User: The target is a phage head-tail adapter protein from Bacillales: MPWTPTAEEVEQFKTLNQDKSANEDYYKVMLPILLETVNDEYNQCFEPSNLPGAVKLFLAKATQFYSMNSGLKSRSMGSVSYDFDFANLPSSITSLLTRYRKVKVHVL

The starting design is an 89-residue minibinder: SSLEDLIRRAEEAIKRVEDALKRGESEEIIEIYAIRLYAIAKKLEAALREVGIPRGKIEYGLYYDYDSPENVINNTKTYLEVLKELLSQ

Predicted structure:
């Protein structure tokens, strides 16, 4: 089932960010997209009803980071801020997910 | 975690972008969906390269530069066409 965040859920994530902006629709769209991406990149099946605290905090901080940074440079054709593989996120945010990552080793 | 799962996710992501365009959603919302589609398309491209699909078809620049939501849709559909042809063999 696709996650459709409730107003209460959106408020929880905004509270974690201390975000008082009128941007609830951004959170409602971005949170499910980011959770899908986390599950893909970490081979996990996290459910919105039972998120580990580190995942919840990651979703909040990544949402805020993208909301503040995705538009300024990405309007130029040379900016690579479009990638949801988290390459453009600061390590302070991606480190929240390190515990869920298996070491990727190229095996010959 | 299979090529069929990637295909399904790509089709769902295409539909999200197409539906957002039809609804006239804001540029910001359309971009969020298109960026997710682009990420799936890059995974699809990587999987295709490992299976041994001729590199020339992919390397003619279909997915190396994000340009627009419409271009990402069209390029992803091209990859899906190749995959469906492969799977029908």

How does it sit?

Reply: All structures and binding outcomes here are predictions from modeled complexes, not measurements. Binder helix 2 lays I29, I32 and Y33 against a hydrophobic patch formed by target Y26, V29, M30 and I33. Alongside, binder R9, R16, R36 and K43 form salt bridges with an acidic strip, target E36, D40 and E41.

User: What does R16T/I32M do to the binder?

Reply: R16, on helix 1, pairs with target E36, while I32 contacts the hydrophobic patch and target F84. Predicted binding is much weaker, so the parent sequence stays. The model cannot place this candidate reliably, perhaps because two anchors change together.

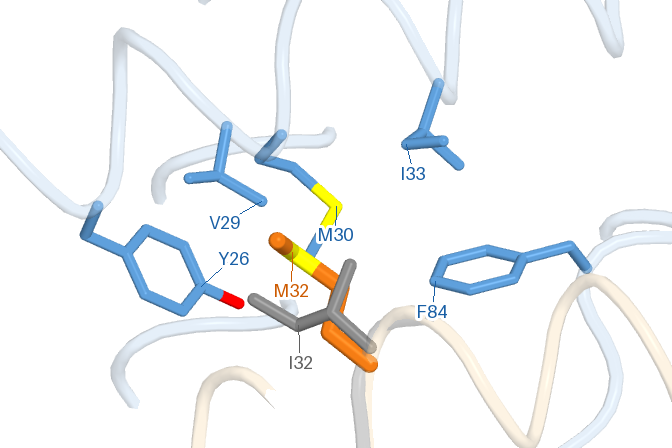
I32M, overlaid on the earlier pose near target Y26, V29, M30, I33 and F84, with the old side chain gray, the new orange and target residues blue. Here and below, any dashes link polar atoms that lie close in one sampled model; the discussion ignores those that don't recur across predictions.

User: And I35G/Y38L?

Reply: On helix 2, I35 rests against target loop residues Y82, D83 and F84; Y38 has no consistent partner. The candidate comes out ahead in the prediction and becomes the parent sequence. G35 only grazes the loop, L38 meets target V80, and binder I32 gains target Y82 as the pose shifts. Smaller side chains may let the loop settle better, though neither mutation is tested alone.

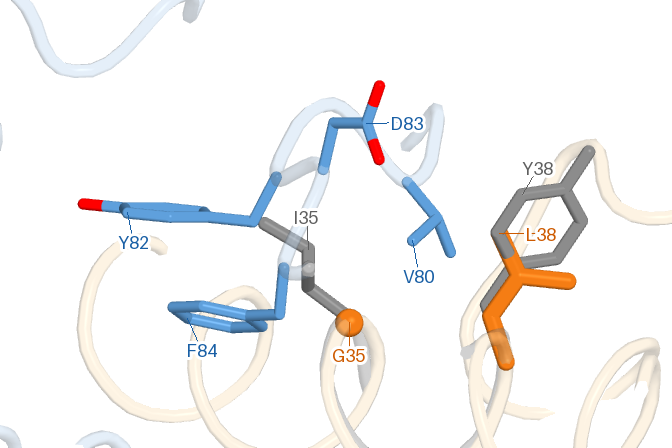
I35G/Y38L beside target V80, Y82, D83 and F84.

User: What about E28G/R36E?

Reply: Both lie on helix 2, where E28 touches target Y26 and R36 bridges target E36 and D40. Predicted affinity is far lower, and both are discarded. No reliable arrangement emerges, plausibly because a negative charge now faces the acidic strip.

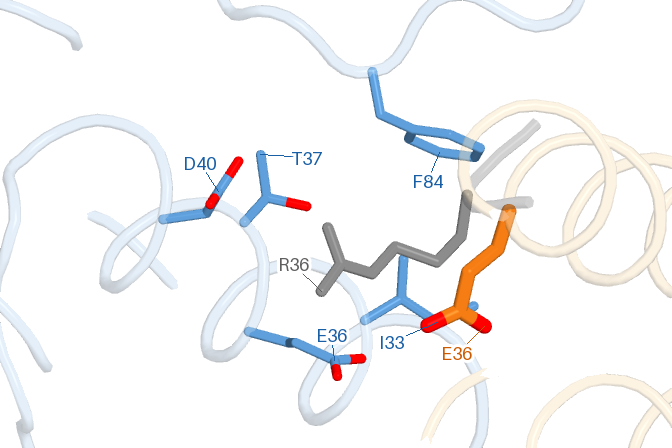
Binder R36E with target I33, E36, T37 and D40.

User: How does Y66V/P69H fare?

Reply: Y66, in a loop, and P69, on helix 3, only brush target V80. The prediction is about level, so the parent sequence stands. In a shifted pose, V66 grazes target M77, H69 has no steady partner, and binder I32 loses target F84. Both positions seem peripheral.

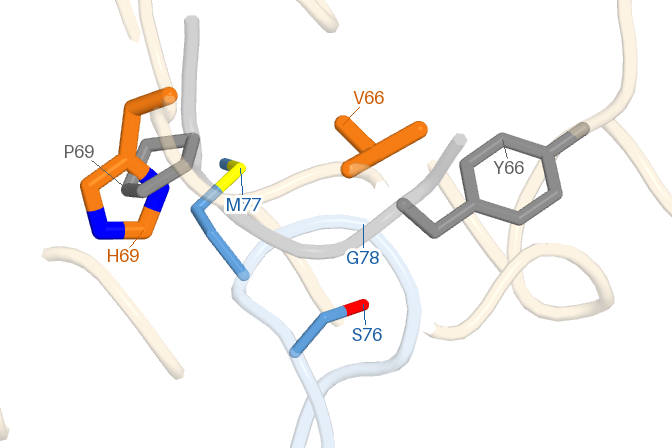
Y66V/P69H near target S76, M77 and G78, with the old binder overlaid on the new pose.

User: And E28D/Y66W?

Reply: E28 leans on target Y26, and Y66 skims target V80. Predicted affinity hardly changes, and neither is kept. Both replacements make only glancing contact. Binder E31 gains a salt bridge to target R75, and binder D67 a backbone hydrogen bond to target S79, without evident benefit.

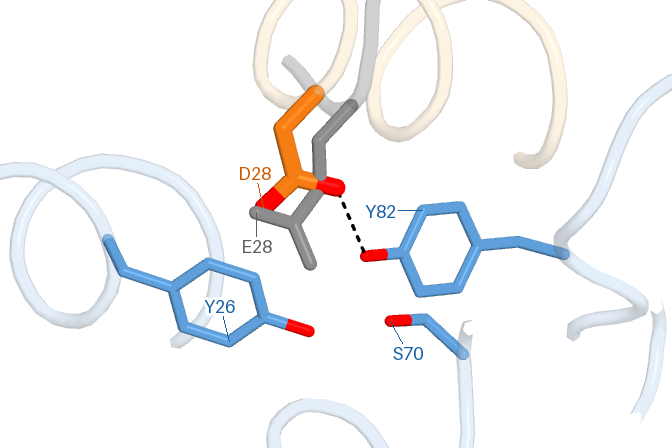
E28D near target Y26, S70 and Y82.

User: What happens with E31K/R36Q?

Reply: E31, on helix 2, hydrogen-bonds to target S81 and touches Y82; R36 pairs with the acidic strip. The candidate is much less likely to bind, by the model, and is dropped. Its placement is uncertain. Neutral glutamine cannot replace arginine's salt bridges, a likely cost, although E31K may contribute.

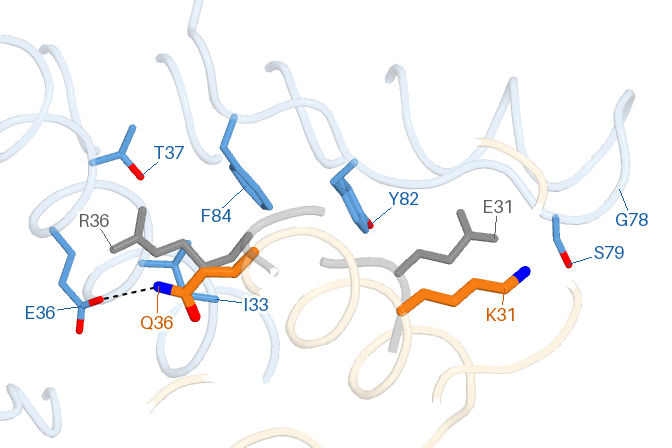
E31K/R36Q with target I33, E36, S79 and Y82.

User: What about S2Y/A39T?

Reply: Neither S2, on helix 1, nor A39, on helix 2, has a steady target contact. This candidate is predicted to bind more tightly and becomes the parent sequence. Y2 lies against target H106 and hydrogen-bonds to it, while T39 bonds to the backbone of target F84. Binder R36 and E50 also gain target T37 and L108, respectively. The broader interface probably helps.

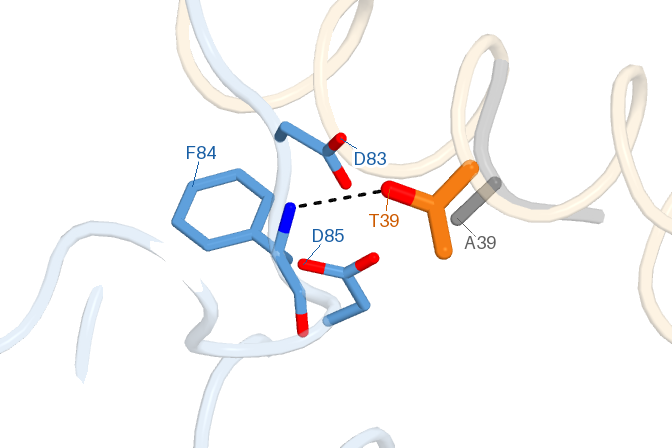
A39T beside target D83, F84 and D85.

User: And R9Y/G35Y?

Reply: R9, on helix 1, forms a salt bridge with target D40, and G35 skims the target loop. The pair comes out behind in the prediction and is dropped. Y9 touches target E36 and D40 without pairing charges. Y35 contacts target V80, S81, Y82 and F84, but the pose shifts, separating binder I32 from target I33 and binder K42 from target D83. Lost charge or added bulk could be responsible.

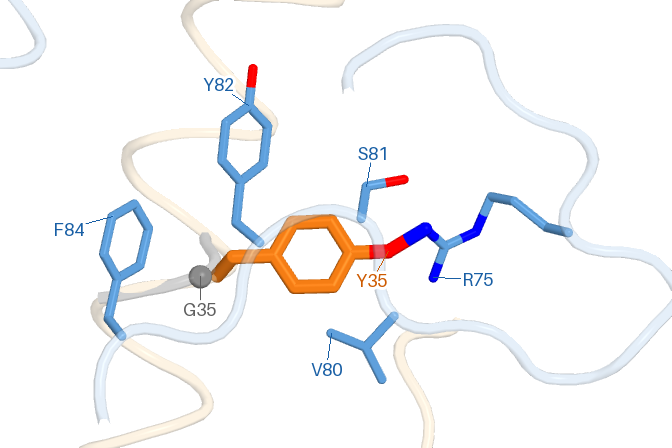
G35Y among target V80, S81, Y82 and F84.

User: What does I32M/R36S do?

Reply: I32 spans the hydrophobic patch and target Y82 and F84; R36 engages target I33, E36, T37 and D40. Predicted binding is far weaker, leaving the parent sequence unchanged. M32 misses target I33 and F84; S36 touches both but makes no salt bridges. Every candidate replacing R36 falls far behind, suggesting its charge matters, though another mutation always accompanies it.

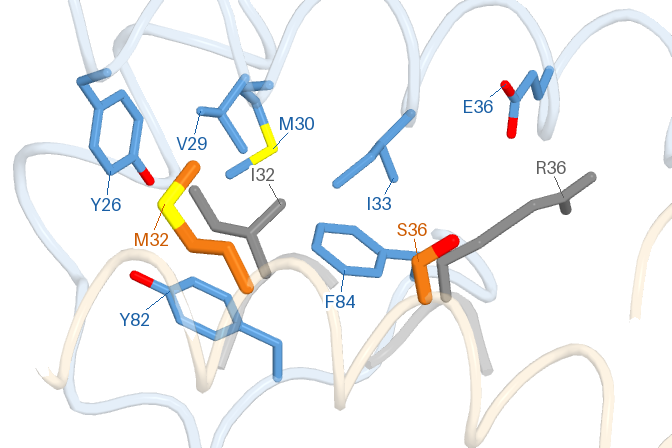
I32M/R36S with target Y26, M30, I33, E36 and F84.

User: How about R9K/E28V?

Reply: R9 pairs with target D40, and E28 lies against target Y26. Predicted affinity is higher, so both mutations carry forward. K9 retains the salt bridge, V28 retains the ring contact, and binder Y2 gains target L108. Valine may suit an aromatic neighbor, but the contacts do not reveal which mutation helps.

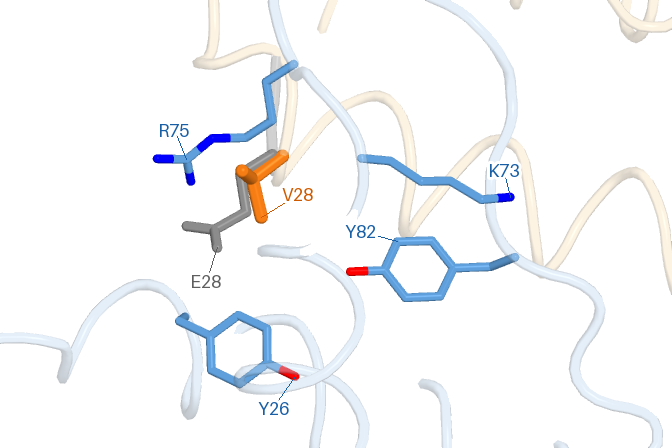
E28V near target Y26, K73, R75 and Y82.

User: And R16K/V72A?

Reply: R16 touches target I33 and pairs with target E36; V72, on helix 3, grazes target V80. This candidate is predicted to bind much more weakly and is set aside. K16 keeps the salt bridge but loses target I33, and A72 has no steady contact. Arginine's reach or valine's packing within the binder may matter, but these small contact changes hardly explain the drop.

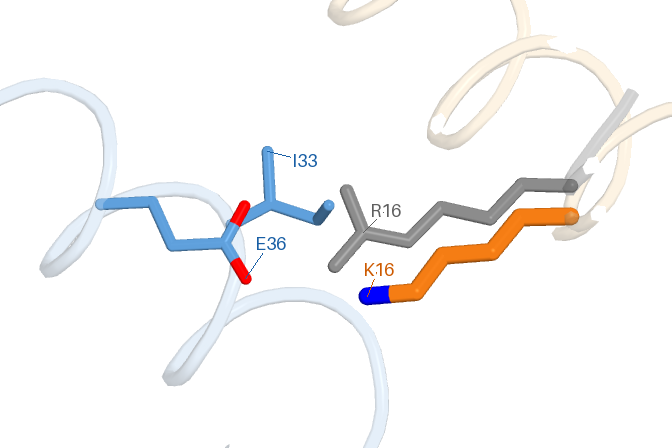
R16K beside target I33 and E36.

User: What about V28D/E50V?

Reply: At opposite ends of helix 2, V28 touches target Y26 and E50 touches target L108. Predicted binding is about the same, and the parent sequence stays. Both contacts survive, suggesting that these positions accept either charged or nonpolar side chains.

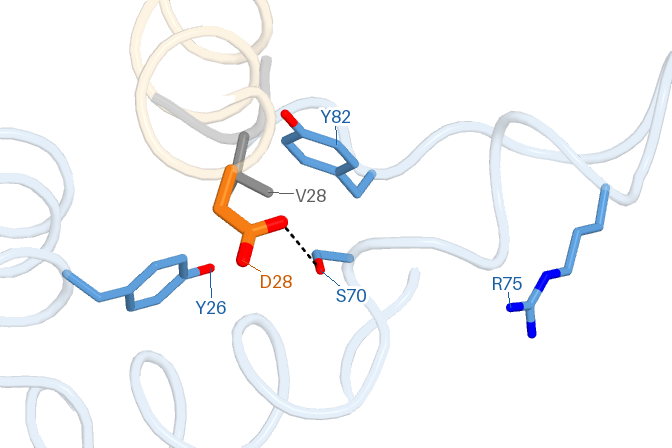
V28D near target Y26, R75 and Y82.

User: How does E27S/Y33V fare?

Reply: On helix 2, E27 brushes target R75, while Y33 covers target V29 and I33. The model rates this candidate less likely to bind, so it is dropped. S27 loses contact, V33 scarcely reaches the patch, and binder I32 loses target I33. Valine is probably too short to replace the ring.

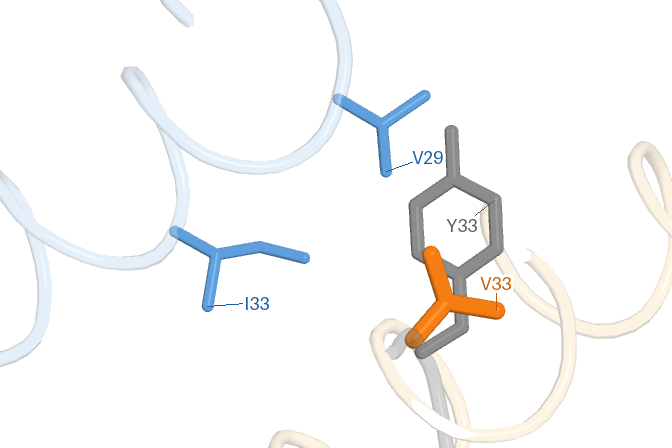
Y33V facing target V29 and I33.

User: And R16P/E27D?

Reply: R16 engages target I33 and E36, and E27 lightly touches target R75. Predicted affinity is lower, and neither is kept. Neither replacement holds a target contact. Proline removes the salt bridge and may also distort helix 1.

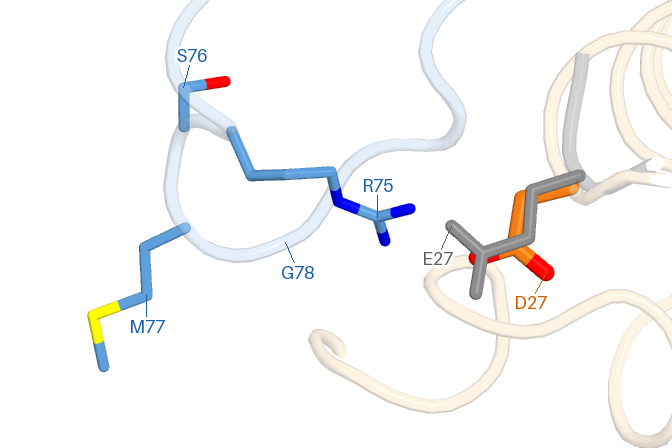
E27D near target R75, S76, M77 and G78.

User: What happens with V28T/L38P?

Reply: V28 rests on target Y26, while L38 now just skims target V80 and Y82. The candidate comes out far behind in the prediction and is discarded. T28 keeps target Y26 and P38 meets target Y82, but the pose shifts and binder E50 loses target L108. Proline, lacking a backbone hydrogen-bond donor, probably disrupts the main interface helix.

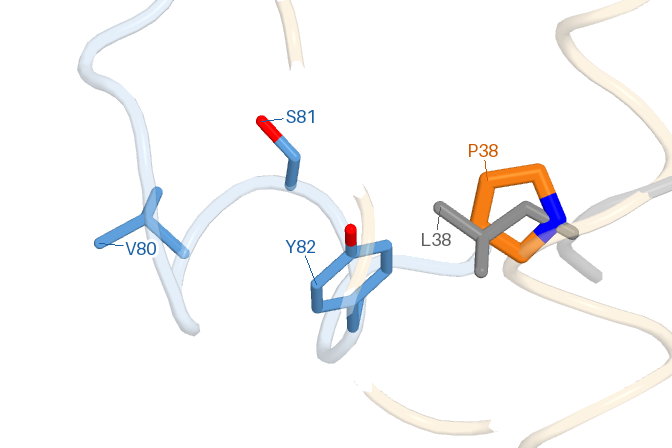
L38P beside target V80, S81 and Y82.

User: What about E31G/A46D?

Reply: On helix 2, E31 hydrogen-bonds to target S81, and A46 has no steady partner. Predicted binding is stronger, making this the parent sequence. G31 grazes target V80 and Y82, and D46 remains unengaged. The shifted pose loses binder T39's hydrogen bond and brings binder E12 near like-charged target E36, so the contacts do not explain the gain. Glycine might give the target loop room.

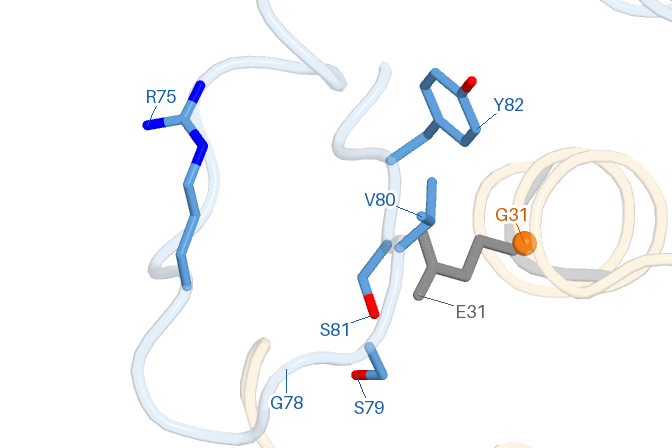
E31G beside target S79, V80, S81 and Y82.

User: Which design is best overall?

Reply: The one carrying S2Y/R9K/E28V/E31G/I35G/Y38L/A39T/A46D is predicted to bind much more tightly than the start, with a confidently modeled interface.

Its sequence is: SYLEDLIRKAEEAIKRVEDALKRGESEVIIGIYAGRLLTIAKKLEDALREVGIPRGKIEYGLYYDYDSPENVINNTKTYLEVLKELLSQ

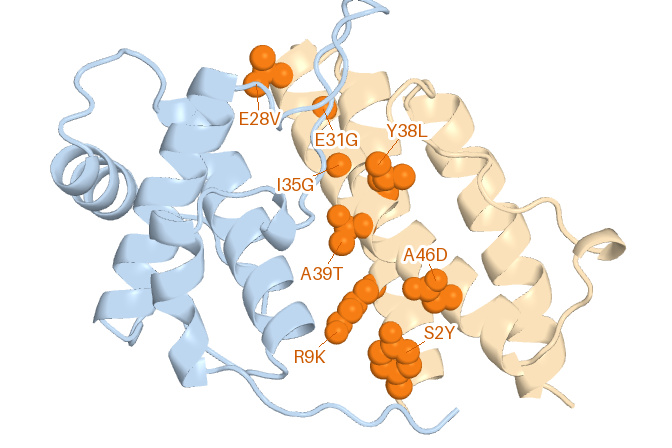
The final complex, with the target pale blue, the binder pale orange and side chains differing from the start as orange spheres.

User: What does this target want from a binder?

Reply: The predictions favor a hydrophobic center, binder I29, I32 and aromatic Y33, over target Y26, V29, M30 and I33. Beside it, they favor positive charges facing target E36, D40 and E41: arginine at binder 16 and 36, lysine at 43, and either at 9. Glycine at binder 31 and 35 appears to suit the loop around target Y82, while binder Y2 extends the interface to target H106 and L108. Binder positions 28, 50 and 66 look tolerant.

Because mutations come in pairs, these individual preferences are inferences. The predictions argue against removing those positive charges, shrinking binder Y33, crowding position 35, or putting proline within either interface helix.